A leucine near the target's C-terminus lent both its side chain and its backbone to the binder's CDR3 loop. The target was a cupin domain-containing protein from Actinomycetota, and the binder a 121-residue nanobody. All structures were predicted, and every binding outcome was computed from them rather than measured.

Target sequence: MKAVFRQDASPVVDDEGVELRLAEIGGGMSAAFVRLPAGADLRPALKGLPDDLCQCPHWGYLLAGRLEMHTAHGRQEYRAGQAVYWAPGHAPVALEDTEYVDFSPTEEFRPVLDHLTGSK

Starting nanobody: QVQLVETGGGLVQPGGSLRLSCTASGFTSDDFNSNWVRQAPGKGLEWLSSIMGDGDRTLYADSVKGRFTISRDNAKNTLYLQMNSLQPDDTAVYFCAKTQIGPGLKIETYWGQGTQVTVSS

Folding the sequences together gives this model.
Amino acid sequence: MKAVFRQDASPVVDDEGVELRLAEIGGGMSAAFVRLPAGADLRPALKGLPDDLCQCPHWGYLLAGRLEMHTAHGRQEYRAGQAVYWAPGHAPVALEDTEYVDFSPTEEFRPVLDHLTGSK
Amino acid sequence: QVQLVETGGGLVQPGGSLRLSCTASGFTSDDFNSNWVRQAPGKGLEWLSSIMGDGDRTLYADSVKGRFTISRDNAKNTLYLQMNSLQPDDTAVYFCAKTQIGPGLKIETYWGQGTQVTVSS
Repeated sequence: MKAVFRQDASPVVDDEGVELRLAEIGGGMSAAFVRLPAGADLRPALKGLPDDLCQCPHWGYLLAGRLEMHTAHGRQEYRAGQAVYWAPGHAPVALEDTEYVDFSPTEEFRPVLDHLTGSK
Repeated sequence: QVQLVETGGGLVQPGGSLRLSCTASGFTSDDFNSNWVRQAPGKGLEWLSSIMGDGDRTLYADSVKGRFTISRDNAKNTLYLQMNSLQPDDTAVYFCAKTQIGPGLKIETYWGQGTQVTVSS
């Protein structure tokens, strides 16, 4: 059994209000702690992945703000207080200053993380 | 070399209107989001509004929603902020900014020099 504070998770980015921190949480899953300032758009960062989207499924909870999730079939808004499932093929756009935590399979997220960090 | 230049600031009476312009040059990609941000005297930066690079989505801070309208003219590479119902607490330097969260999670933000807006009797 494992627990992790946001501040103890490994920083992937922490710049200009954009924060991504990751920790392996057990069971083959990773926790991602995410902060996005209003207007933050992750679609350009995902270009080059299959369909230019994140193909790793996420399960999570919005702690603050509003987020628009873009897919091949449209876009849908999520807000603070919701538990969420984001199926493969998504990209986030923050509509407000937004904070959330999500959980994803470590092995499925690895290619996305490598792409986002330039480790390919 | 990229450049952003704001114009249209000035002195206006309470209840008045102004239209700010921001002309962009040197950008080679459409993937930048365009933003208006202000800084009131002695305060930090306050985000006001954004328009996405694809043009499909506009966003507003609650403090300006209904009074300010962001728009753009891609043929002129110009971003606009229409400001109505101005009040003294809207007095600030107004900046345009273009930002992208690109490959490698590299965040590129370009700022204009700002234009002063003063709302006073």

Numbering ran sequentially along each chain, not by an antibody scheme. Each mutant was made from the best design so far, and only improvements were carried forward.

N33Y replaced a CDR1 asparagine that hydrogen-bonded to the backbone of target G39. All told, the mutant was predicted to bind about as well as the starting design. The tyrosine lay against target G39, A40 and D41, and binder R57 picked up contact with target L95. The added packing may have just offset the lost hydrogen bond.

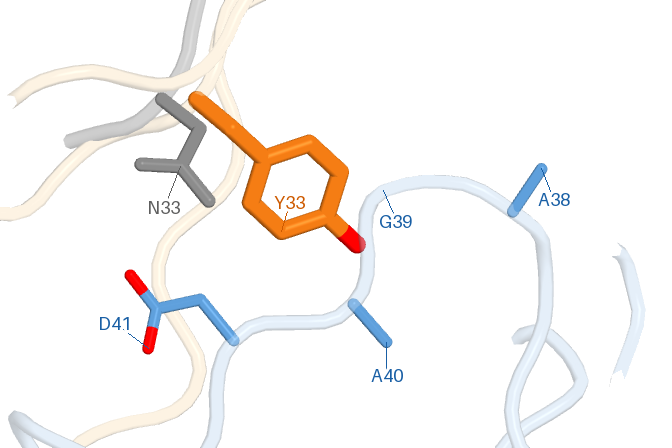
N33Y beside target A38, G39, A40 and D41, with the old side chain gray, the new one orange and target residues blue. Dashes in these pictures mark polar contacts in a single prediction; only those that persist from model to model count as bonds in the text.

D56Y changed a CDR2 aspartate that only grazed target R75. The computed result was a gain in binding, and D56Y was kept. The tyrosine rested against target E68, H70 and R75 and hydrogen-bonded to E68, while binder R57 reached target L95. A long, neutral ring probably suited this patch better than a short acid near a glutamate.

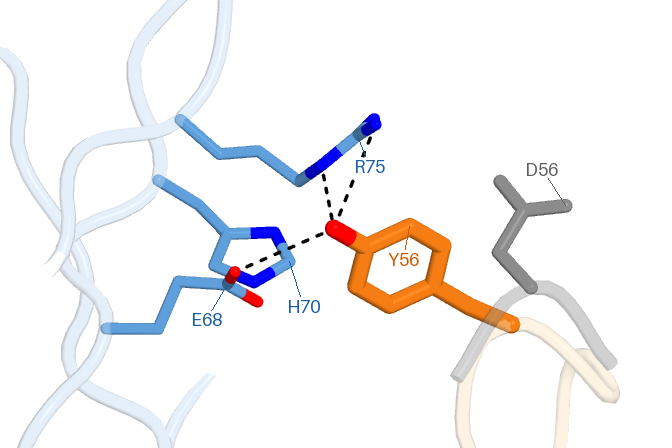
D56Y with target E68, H70 and R75.

D54N neutralized the CDR2 aspartate that formed a salt bridge with target R43. Carrying it, the nanobody was modelled as a weaker binder than the best design so far. The asparagine made no lasting contact, and binder Y56 lost its packing against target E68. Since the shape hardly changed, the charge was likely what mattered.

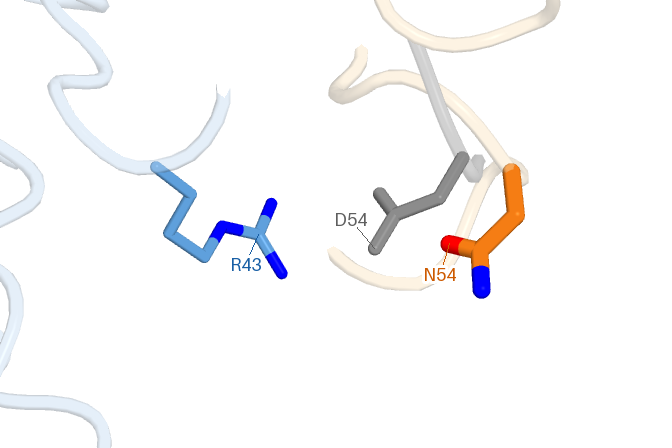
D54N with target R43.

G104A added a methyl group to a CDR3 glycine whose backbone hydrogen-bonded to that of target L116. Against the best design so far, it was predicted to leave binding essentially unchanged. The alanine only brushed target H115, L116, T117 and G118, suggesting that this particular hydrogen bond was dispensable.

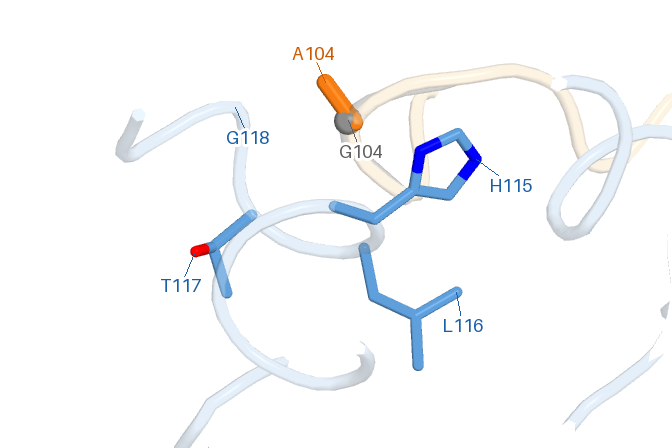
G104A with target H115, L116, T117 and G118.

I101L altered a CDR3 isoleucine that sat against target A40 and L42 and shared a backbone hydrogen bond with A45. With this mutation, binding was expected to weaken. Leucine kept the packing but lost the bond, so isoleucine's branching near the backbone may have helped position the loop. Elsewhere, binder W47 left target A38, and binder Y56 lost its bond to E68 and its packing against H70. New contacts from binder D54 to target R75, and from binder K106 and I107 to target D15, apparently did not compensate.

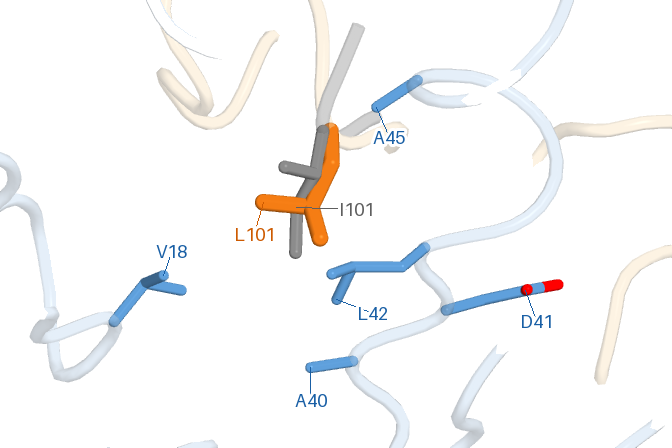
I101L with target V18, A40, D41, L42 and A45.

L105W enlarged a CDR3 leucine that touched target V13 and L116 and bonded to L116 backbone to backbone. In predicted binding, the mutant was inferior to the best design so far. Tryptophan kept those contacts and added target V18, L20, L42 and T117. The contacts did not explain the loss, though the bulky ring may have fitted awkwardly.

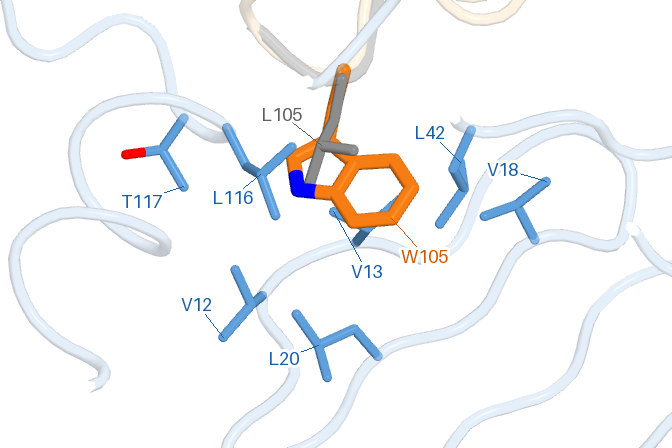
L105W with target V13, V18, L20, L42, L116 and T117.

L105Y put tyrosine in place of the same leucine, next to target V13 and L116. Overall, this mutant was predicted to bind far more weakly. The tyrosine retained leucine's contacts and reached target V18 and L42, but binder G104 lost its backbone bond to L116. G104A had tolerated that loss, so strain from a rigid ring seemed the likelier cause.

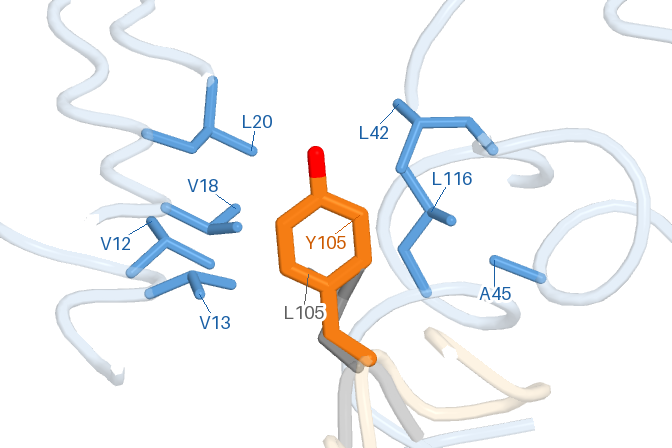
L105Y with target V13, V18, L42 and L116.

M52R introduced a charge where a CDR2 methionine lay against target G39. The computed result was a large loss of binding relative to the best design so far. The mutant could not be placed reliably on the target, leaving no contacts to interpret. Arginine may have been costly to bury at this spot.

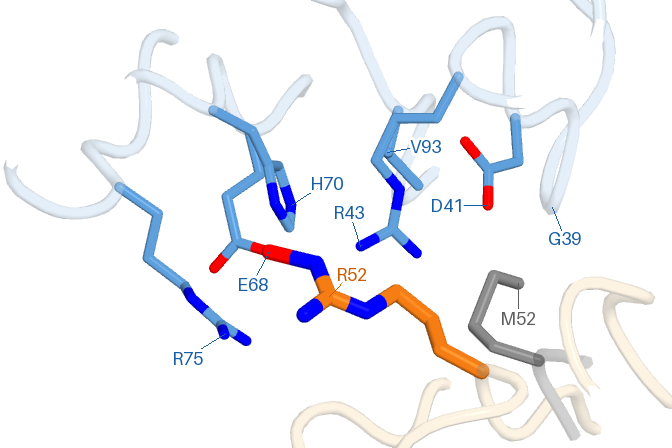
M52R with target G39, D41, R43, E68, H70, R75 and V93.

L59S changed a framework leucine that leaned on target L95. With serine there, the nanobody was predicted to be a much weaker binder, and its position on the target was uncertain. A small polar side chain presumably could not replace the hydrophobic contact between the leucines.

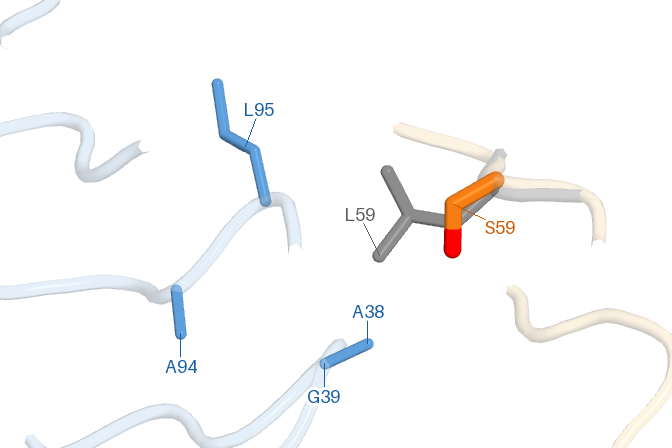
L59S laid onto the earlier design's pose, with target A38, G39, A94 and L95.

M52L exchanged the binder methionine over target G39 for leucine. Against the best design so far, it left predicted binding about the same. Leucine still covered G39 and also touched target V93. Taken with M52R, this suggested that a medium-sized nonpolar side chain was sufficient.

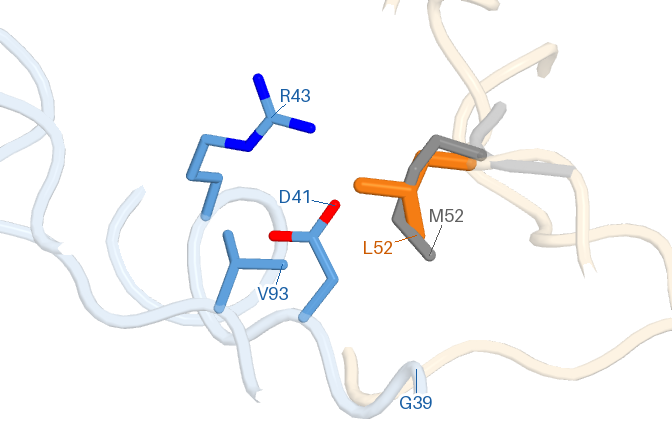
M52L with target G39, D41, R43 and V93.

D31G removed a CDR1 side chain that rested on target P44 and formed a salt bridge with K47. Once it was applied, the hold on the target was expected to weaken. Glycine scarcely reached P44, and the salt bridge was gone. Binder Y56 also lost its bond to target E68 and its packing against H70, so the cost may have extended beyond CDR1.

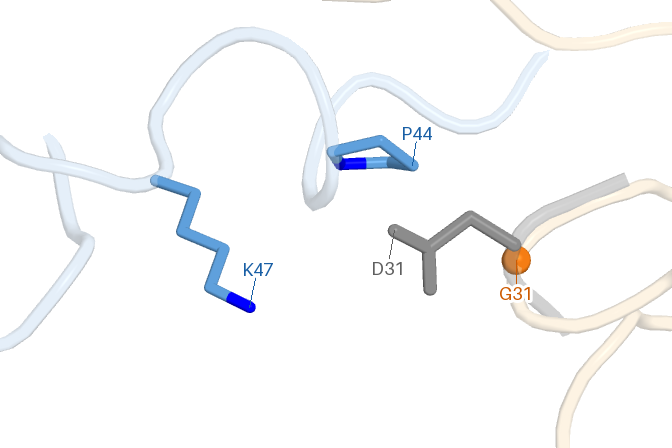
D31G with target P44 and K47.

N33V put valine in place of the binder asparagine bonded to the backbone of target G39. In modelled binding it was superior to the best design so far, which became N33V/D56Y. Valine made only glancing contact with target G39 and D41, so the contacts did not account for the gain. Its compact, branched shape may have steadied CDR1 in a way that neither asparagine nor tyrosine did.

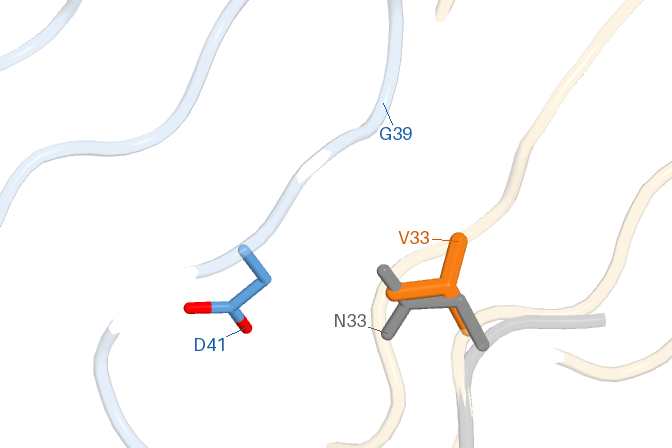
N33V with target G39 and D41.

L59W placed tryptophan at the framework leucine adjoining target L95. All told, the mutant was predicted to bind far more weakly than N33V/D56Y. The ring met target G39 and L95 and hydrogen-bonded to the L95 backbone, and binder D54 gained a salt bridge with target R75. However, binder M52 shifted from target G39 to V93, and binder Y56 lost hydrogen bonds to E68 and H70. The extra bulk probably disturbed the neighboring CDR2 contacts.

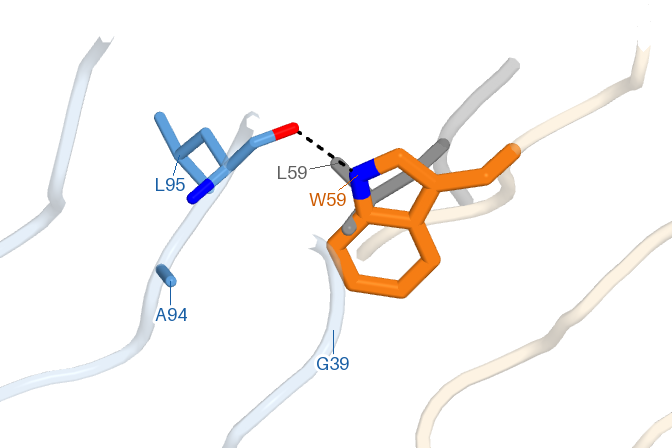
L59W with target G39, A94 and L95.

I101M substituted an unbranched chain for the binder isoleucine that touched target A40 and L42 and bonded to the A45 backbone. The result was a large drop in predicted binding. Methionine lay against target V18, L42 and A45, and binder M52 gained contact with target V93. As with leucine, the backbone bond disappeared, again suggesting that isoleucine's shape held the loop in place.

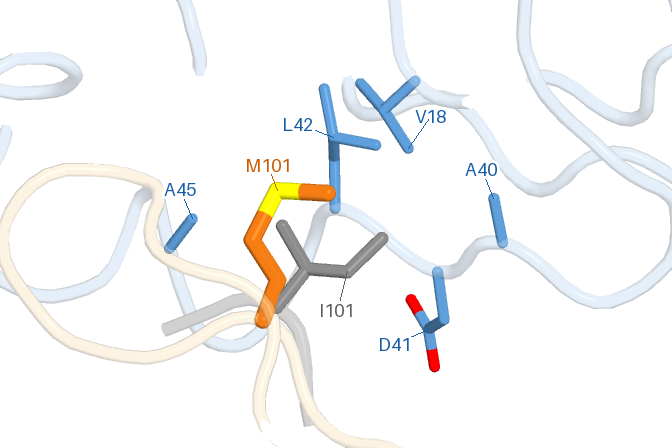
I101M with target V18, A40, D41, L42 and A45.

L105T shortened the CDR3 leucine beside target V13 and L116. Carrying it, the nanobody was expected to bind much like the best design so far. Threonine kept the V13 contact and the backbone bond, and traded packing against L116 for a further hydrogen bond to its backbone. Binder G104 also gained a backbone bond to target H115. These polar contacts may have balanced the reduced packing.

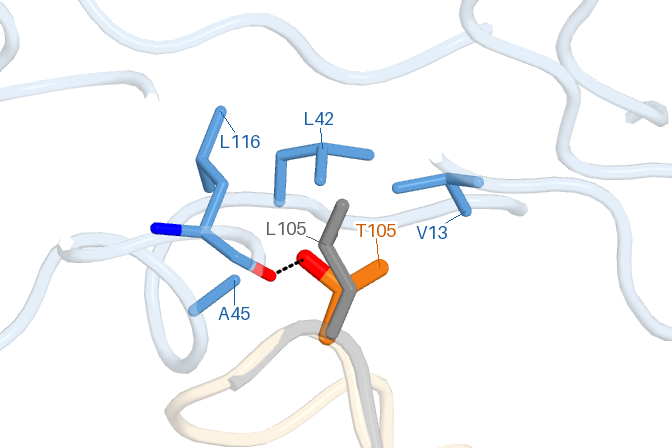
L105T with target V13, L42, A45 and L116.

Q100L replaced a CDR3 glutamine that rested on target P44. Against the best design so far, it was predicted to give a better binder, and it was kept. Leucine touched the same proline, whose nonpolar ring probably favored a hydrocarbon partner over an amide.

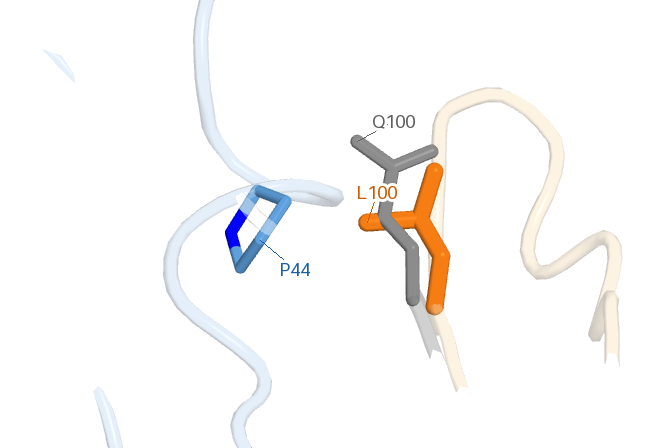
Q100L with target P44.

The best design overall was N33V/D56Y/Q100L. It ranked far above the starting nanobody in predicted binding, and its interface was modelled with confidence.

Final nanobody: QVQLVETGGGLVQPGGSLRLSCTASGFTSDDFVSNWVRQAPGKGLEWLSSIMGDGYRTLYADSVKGRFTISRDNAKNTLYLQMNSLQPDDTAVYFCAKTLIGPGLKIETYWGQGTQVTVSS

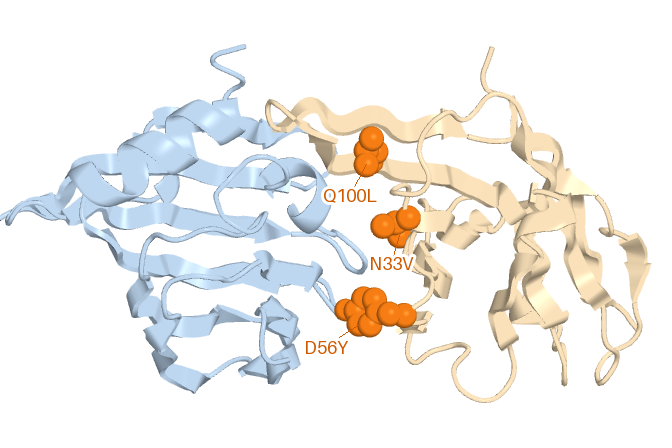
The final complex, with the target pale blue, the binder pale orange and the side chains that differ from the start as orange spheres.

The predictions favored a binder with acids at positions 31 and 54 to meet target K47 and R43, and a tyrosine at 56 to span target E68, H70 and R75. Around these, they favored nonpolar side chains of moderate size: valine at 33, methionine or leucine at 52 over target G39, leucine at 59 against target L95, and leucine at 100 on target P44. Position 101 did best with isoleucine, which packed against target A40 and L42 while keeping the backbone bond to A45. Near target L116 there was more latitude, with glycine or alanine at 104 and leucine or threonine at 105. Binder W47, R57, I107 and T109 also contacted the target but were not varied.

The predictions disfavored removing either acid, arginine at 52, serine or tryptophan at 59, leucine or methionine at 101, and aromatic rings at 105, even where the new side chain touched more of the target.